# Substitutions in a nanobody against esterase FUS5

The target is esterase FUS5 from Apioideae.

Target sequence: MKKSKVLCLHGGTSSAAHFKEQLQIWPSNVLEEMDLVFLDGPFLIDNIKVPTFRWYDTQDATKLDSTFNQSIAYIEETMAKLGPFDGVLGFSQGACIAAALPGMQAQH

Starting nanobody, numbered sequentially along the chain: QVQLVETGGGLVQPGGSLRLSCTASGFSLSTYNVTWYRQAPGKQRELVAVIGVIDGKTNYTDSVRGRFTISRDNTKNMVYLQMNSLKPEDTAVYYCNVLADLSWGQGTQVTVSS

A model of the two together, with the target as the first chain:
Amino acid sequence: MKKSKVLCLHGGTSSAAHFKEQLQIWPSNVLEEMDLVFLDGPFLIDNIKVPTFRWYDTQDATKLDSTFNQSIAYIEETMAKLGPFDGVLGFSQGACIAAALPGMQAQH
Amino acid sequence: QVQLVETGGGLVQPGGSLRLSCTASGFSLSTYNVTWYRQAPGKQRELVAVIGVIDGKTNYTDSVRGRFTISRDNTKNMVYLQMNSLKPEDTAVYYCNVLADLSWGQGTQVTVSS
């Protein structure tokens, strides 16, 4: 039986490690059925005690579209290299990214 | 499967220096954030340093800030951890990785002892 391979995208100002901790509250029998791959966003937030990341800039409107598109490209390259993936699981900012990926878009 | 190789560890006196190297076979480090972790005996693996993919920003855990420097050489597909002013509490196996829980290499042992 092949496990479902799922790419996990953390929320804004967070990390792959933090998202992995959050998901550990799920029942172990659910987690055992999946191959979860946790990815840090490409934009490192420096000068804080715990390294954290974001997927796009929500505070500077001039950068929002470009950072969003950079993150989409980054994720697509990652999925191509480490795939195939059966799904994407996103939280908050990561969910917005997941909704924009090919085959993952939702009506608004 | 991604394979990461860590080298450069060794035995060194307090106050000494080491440079650790990270490379990957069949995988370009230039397109990912690269993170150094360490694990001391009986402890959880902890993050040490990160170098970002987009703009080369770096960050460090407080215990190594100012002493360790992470850097990247994309032409050699290498990431380095320069460790200066080493202390006994830096003794650990050091690992590099590009994803939080992908495949881990064997690591490289750093031992700081007088």

All structures and binding effects here are computed rather than measured, so they may be mistaken.

## CDR2 and the target loop around D46

Against the starting design, which is the first running best, V50I/N59T is predicted to leave binding about unchanged. In CDR2, I50 keeps valine's contacts with target L44 and P51 but trades target F53 for I48. T59 gives up asparagine's hydrogen bond to the backbone of target I48, rests against that residue instead, and bonds to target D46. These exchanges may roughly cancel, and neither substitution is kept.

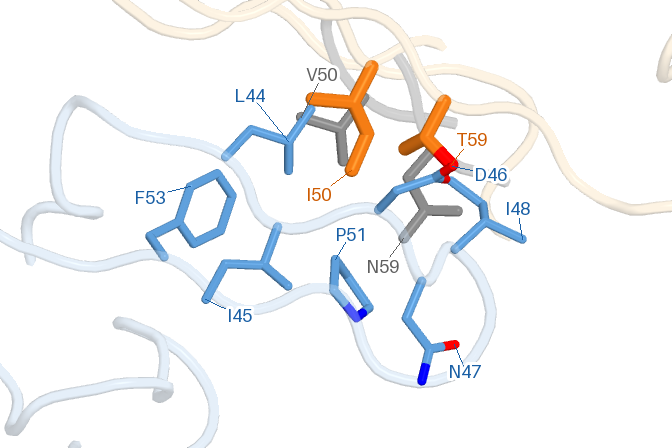
N59T and V50I near target L44, D46, I48, P51 and F53, with old side chains gray, new ones orange and target residues blue. Dashes in these pictures mark polar contacts in a single prediction; the discussion ignores those that don't recur across predictions.

The F27T/N59H variant is expected to be far better able to bind the target. H59 replaces the backbone bond to target I48 with a hydrogen bond to target D46, and lies against target V50 and P51. In CDR1, T27 just grazes target K81, where F27 has no lasting contact. Binder T31 and K57 gain contacts with target E77 and L44 respectively, while binder Y32 leaves target T78. Histidine offers both a polar group and a flat packing surface, but the credit belongs to the pair, which becomes the running best.

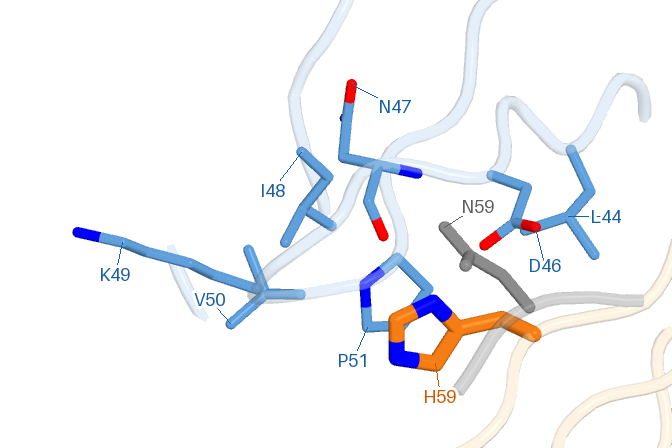
N59H beside target D46, I48, V50 and P51.

## CDR1, CDR3 and the target helix around L82

The substitution set Y32W/L99V outperforms the running best in the prediction. In CDR1, Y32 only brushes target K81, whereas the larger tryptophan ring covers target T78, K81 and L82. In CDR3, the shorter V99 loosens leucine's packing against target L39 and L82, and nearby binder D101 gains contact with target V37. Broader coverage of the helix may help, as may the extra room in CDR3. Both substitutions are carried forward.

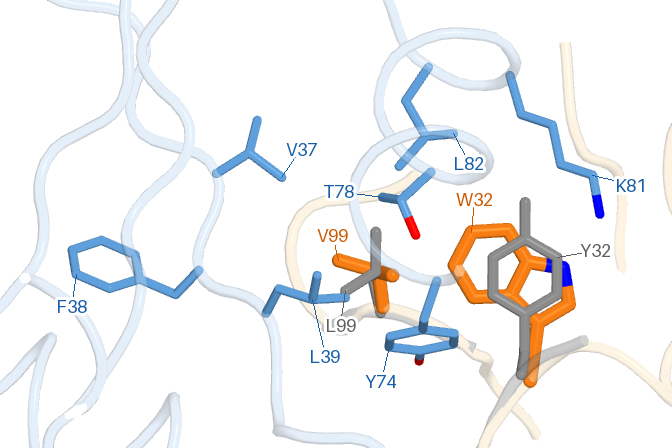
Y32W and L99V with target V37, F38, L39, T78, K81 and L82.

The model says L102M leaves the interface about as strong as before. Methionine at this CDR3 position sits against target L82 just as leucine does, so a flexible hydrophobic chain of similar size appears to do the same job. The running best keeps L102.

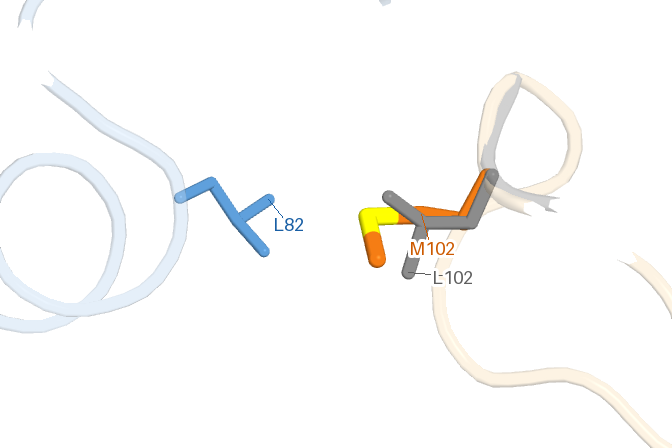
L102M next to target L82.

Against the running best, V50T/L102P is predicted to make a far poorer binder. Threonine swaps one of valine's methyl groups for a hydroxyl and retains target L44 while losing target P51 and F53. P102 loses target L82, and binder D101 loses both its contact with target V37 and its hydrogen bond to the backbone of target F38. Polarity in a hydrophobic patch and a proline constraining CDR3 could each contribute. Neither is kept.

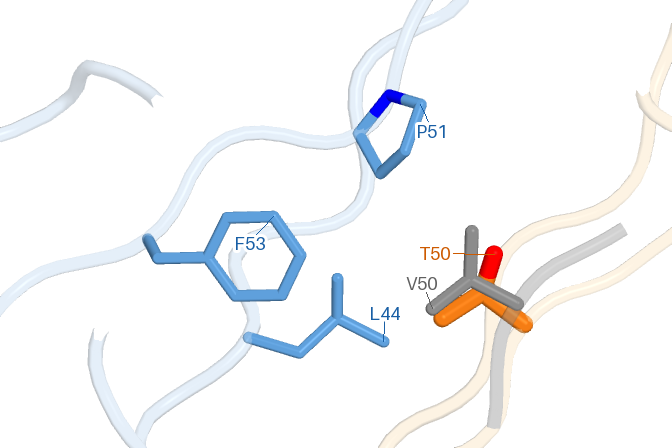
V50T among target L44, P51 and F53.

## CDR1 and CDR2 along the target loop from G41

The T58I/H59G variant is expected to bind about as well as the running best. CDR2 position 58 only skims target L44 and D46 with either side chain. Glycine gives up histidine's packing against target L44, V50 and P51 and its bond to target D46, but binder R65 gains a hydrogen bond to the backbone of target N47, which may compensate. The running best stands.

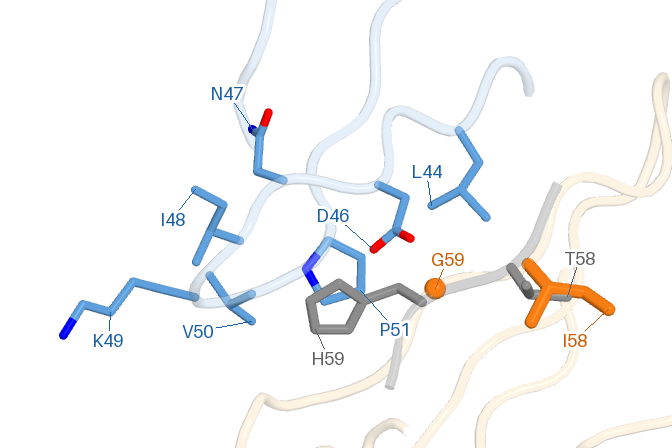
H59G and T58I near target L44, D46, N47, V50 and P51.

In the prediction, N33F/G52L falls far below the running best. Binder N33 in CDR1 hydrogen-bonds to the backbone of target G41, which a phenylalanine side chain cannot do, and G52 in CDR2 lies close to target L44, where leucine might crowd the loop. The variant has no reliable modelled placement on the target, so these explanations remain guesses. Both substitutions are dropped.

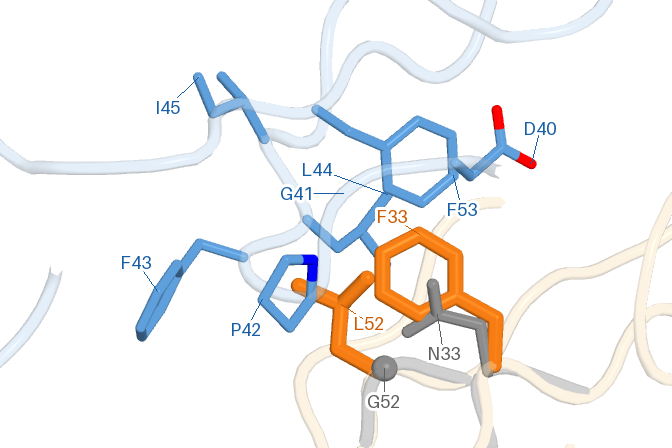
N33F and G52L, laid onto the earlier design's pose, near target G41, P42, L44 and F53.

According to the model, T31Y/I54V leaves the strength of the interface roughly intact. In CDR1, Y31 exchanges threonine's hydrogen bond to target K81 for packing against the same residue. In CDR2, V54 is shorter than isoleucine but still meets target P42 and F43. Neither side chain finds a new partner, which may explain the tie, and neither is adopted.

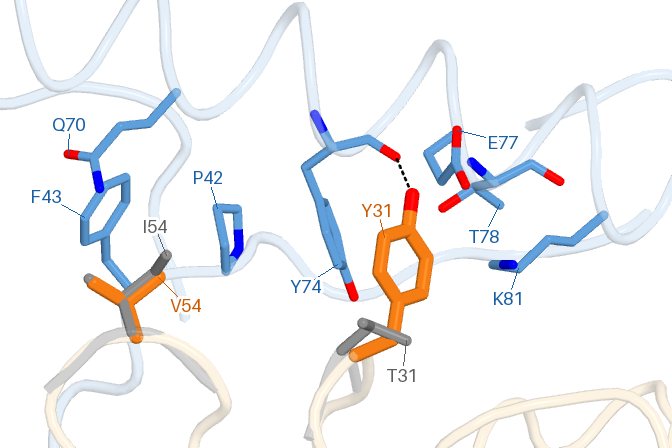
I54V and T31Y with target P42, F43, Y74 and K81.

## The CDR3 and CDR2 sides of the interface

Compared with the running best, H59S/D101F is predicted to give a poorer binder. S59 still bonds to target D46 and touches target L44 and P51. The change in CDR3 is greater: D101 forms a salt bridge with target K20, contacts target V37 and bonds to the backbone of target F38, and F101 abandons all of these for target L82, which binder L102 then no longer touches. Losing the aspartate is the likelier cause, though the pair does not isolate it. The design is set aside.

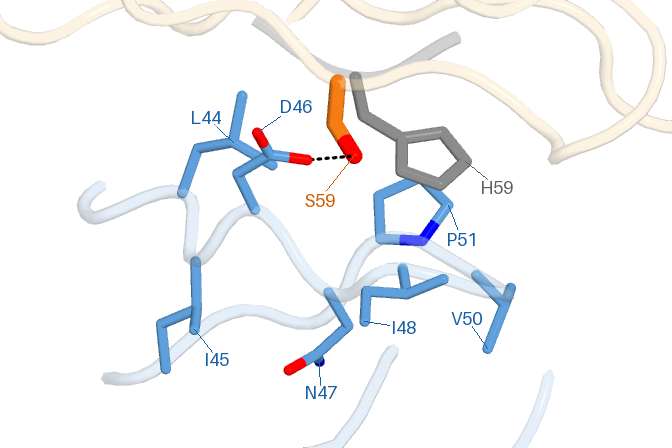
H59S beside target L44, D46, V50 and P51.

The L102G variant is expected to be less able to bind the target. Glycine has no side chain to reach target L82, and that contact disappears. Since this substitution comes alone and methionine is tolerated here, hydrophobic contact with target L82 probably matters, although glycine may also loosen CDR3. L102 stays.

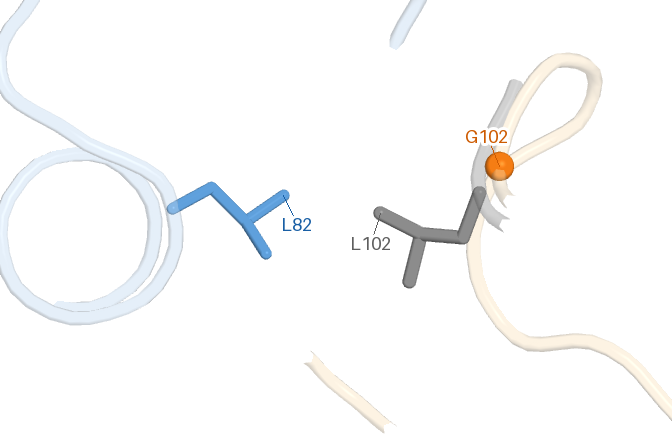
L102G next to target L82.

The pair V53D/K57R underperforms the running best in the calculation. In CDR2, D53 keeps valine's contact with target P42 and adds target Y74, while R57 lies against target L44 as lysine does. Binder I54 even gains a backbone hydrogen bond with target P42. The contacts therefore do not explain the loss, though placing a charge against proline and an aromatic ring may carry a cost in shedding water. Neither substitution is retained.

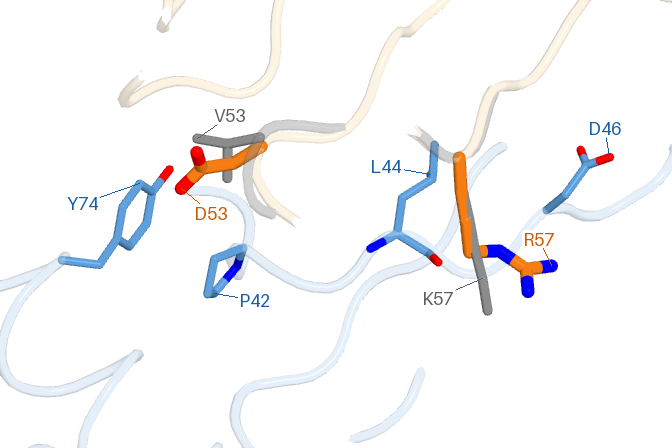
V53D and K57R with target P42, L44, D46 and Y74.

The model finds that T31S/H59N leaves the interface about equally strong. Serine preserves threonine's hydroxyl and its bond to target K81. N59, the starting residue, loses target V50 and the bond to target D46 but bonds to the backbone of target I45 and I48. Histidine thus appears replaceable here, a caution against crediting it alone for the F27T/N59H gain. The running best is unchanged.

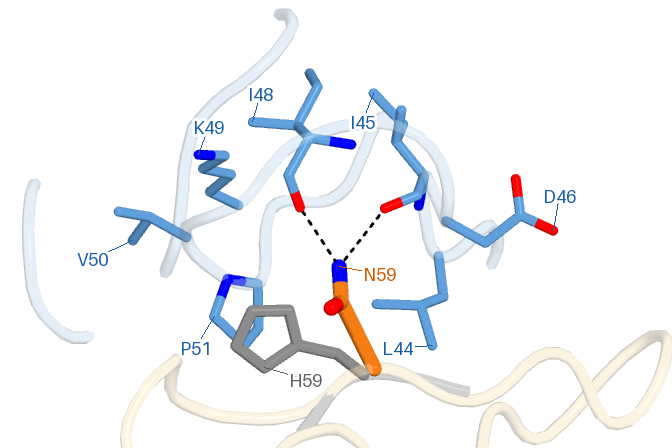
H59N near target L44, I45, D46, I48 and P51.

Against the running best, V53T/V99L is predicted to yield a weaker binder. T53 touches target Y74 as well as P42, and L99 regains its packing against target L39 and L82, yet binder D101 loses target V37. Leucine may shift CDR3 unfavorably, or position 53 may prefer a nonpolar side chain, which would also fit the design containing V53D. Both valines remain.

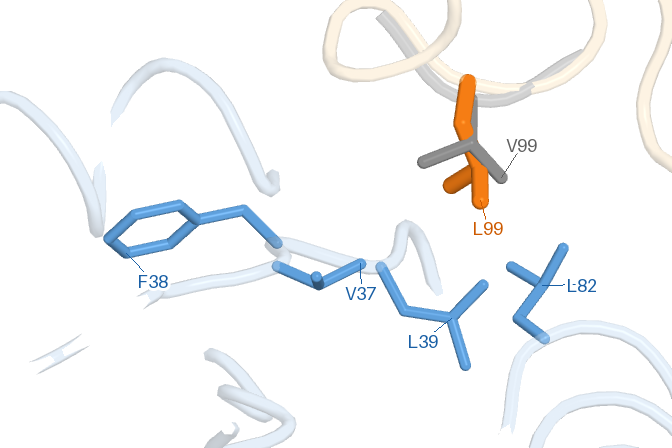
V99L among target V37, F38, L39 and L82.

The H59L variant is expected to bind the target less well. Leucine keeps target L44 and P51 and trades target V50 for K49, but cannot hydrogen-bond to target D46. That bond is unlikely to be the whole explanation, since the glycine and asparagine designs hold level without it. Both of those gain other hydrogen bonds to this loop, whereas the leucine design gains none. H59 is retained.

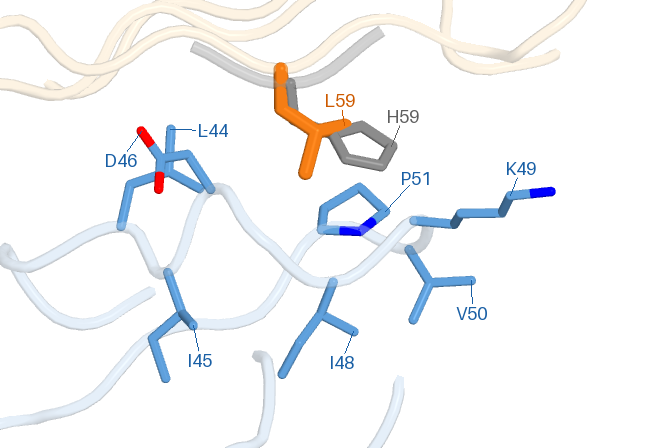
H59L beside target L44, D46, K49, V50 and P51.

The set I54V/D101T trails the running best in predicted binding. V54 again holds target P42 and F43. The uncharged T101 loses the salt bridge to target K20 and the backbone bond to target F38, keeping only glancing contact with target L36, V37 and F38. Binder H59 also loses its bond to target D46. Because I54V is tolerated alongside T31Y, suspicion falls mainly on D101T. Neither goes forward.

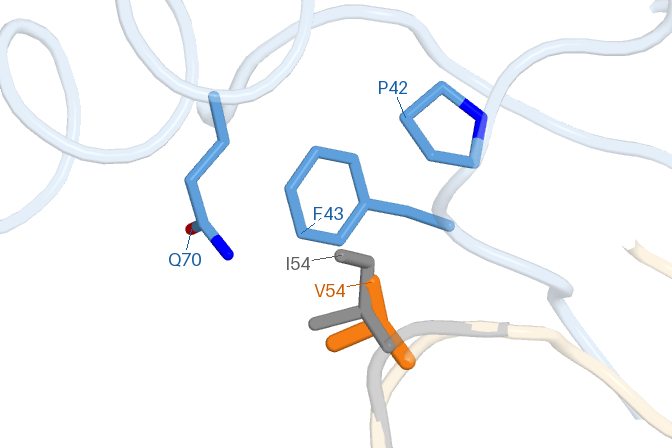
I54V with target P42, F43 and Q70.

The model says V50A/H59L greatly weakens the interface. Alanine is short enough to lose target P51 and F53 and scarcely reaches target L44. L59 contacts all of these but makes no bond to target D46, and binder V53 loses target P42. The drop exceeds that for H59L alone, suggesting that the bulk of binder V50 matters. The running best stands.

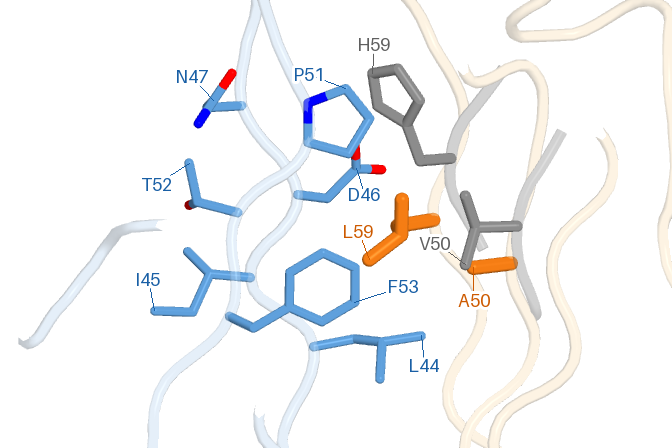
H59L and V50A near target L44, D46, P51 and F53.

Relative to the running best, T58L/L102F is predicted to make a poorer binder. Position 58 stays at the fringe of target L44 and D46. F102 still meets target L82, but binder D101 loses target V37 and its backbone bond to target F38. The rigid ring may displace its neighbor in a way that leucine and methionine do not. Both substitutions are discarded.

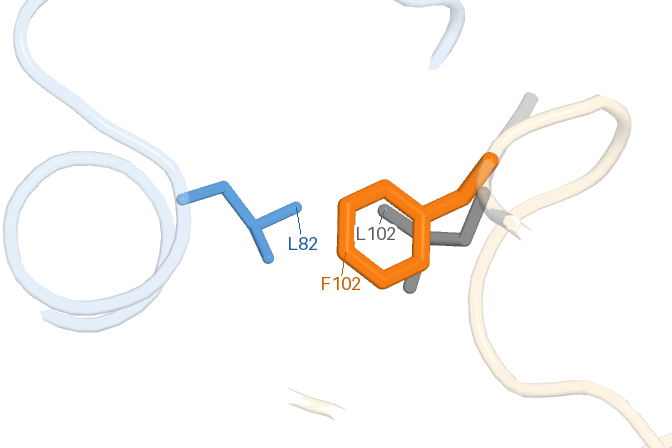
L102F next to target L82.

## CDR1 between the target loop and helix

The N33Q variant is expected to leave the nanobody less able to bind. Glutamine carries the same amide on a chain one carbon longer, and it settles against target F53 instead of bonding to the backbone of target G41. That hydrogen bond seems to depend on asparagine's shorter reach, and N33 stays.

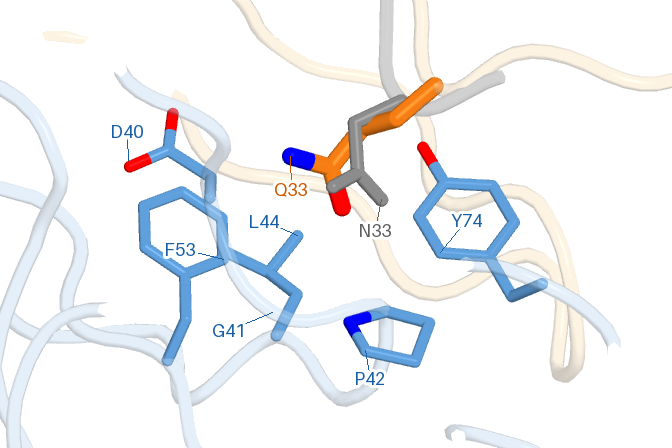
N33Q near target G41, P42 and F53.

The single substitution T31F outperforms the running best in the prediction. Threonine's hydrogen bond to target K81 gives way to a ring lying across target Y74, E77, T78 and K81. Even charged residues offer nonpolar stretches of side chain, and covering them apparently outweighs both that lost bond and binder H59's loss of target L44 and D46. Tyrosine, tried with I54V, packs only against target K81, so an aromatic ring alone may not suffice. T31F is carried forward.

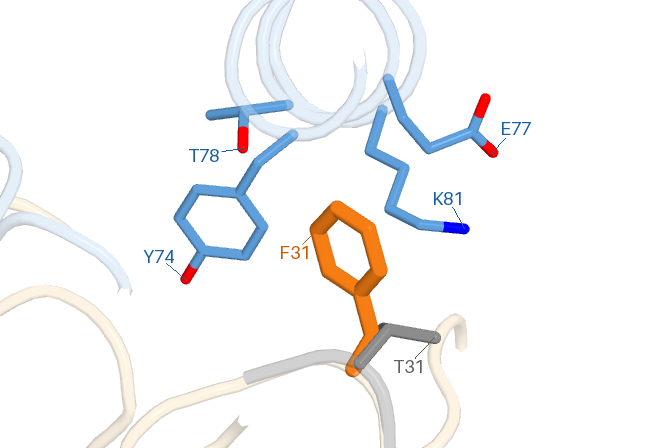
T31F against target Y74, E77, T78 and K81.

## The whole interface

The overall best design carries F27T/T31F/Y32W/N59H/L99V. It is predicted to bind far better than the starting nanobody, and its interface is modelled with confidence.

Final sequence: QVQLVETGGGLVQPGGSLRLSCTASGTSLSFWNVTWYRQAPGKQRELVAVIGVIDGKTHYTDSVRGRFTISRDNTKNMVYLQMNSLKPEDTAVYYCNVVADLSWGQGTQVTVSS

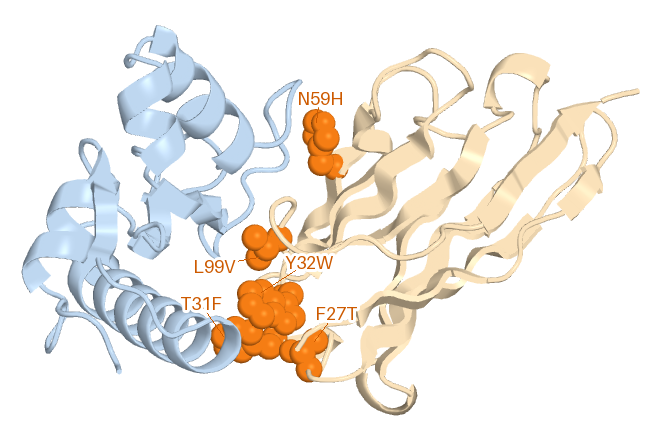
The final complex, with the target pale blue, the binder pale orange and side chains that differ from the start as orange spheres.

The predictions favor broad aromatic coverage of the target helix from Y74 to L82, supplied by binder F31 and W32, with leucine or methionine at binder position 102 against target L82. They also favor precisely placed polar groups: binder N33 at the backbone of target G41, and binder D101 at target K20 and the backbone of target F38.

Along the target loop, they favor medium-sized hydrophobic side chains at binder positions 50, 53 and 54, facing target P51, P42 and F43. Binder position 59 is more permissive, apparently as long as hydrogen bonding to the loop survives. Binder T27 and V99 arrive in improved pairs, but their separate contributions are unknown.

The clearest things to avoid in the binder, by these predictions, are a longer amide at 33, leucine at 59 and glycine at 102. Paired substitutions also argue against a smaller or polar residue at 50, a polar one at 53, added bulk at 33 and 52 together, proline or phenylalanine at 102, and loss of the aspartate at 101.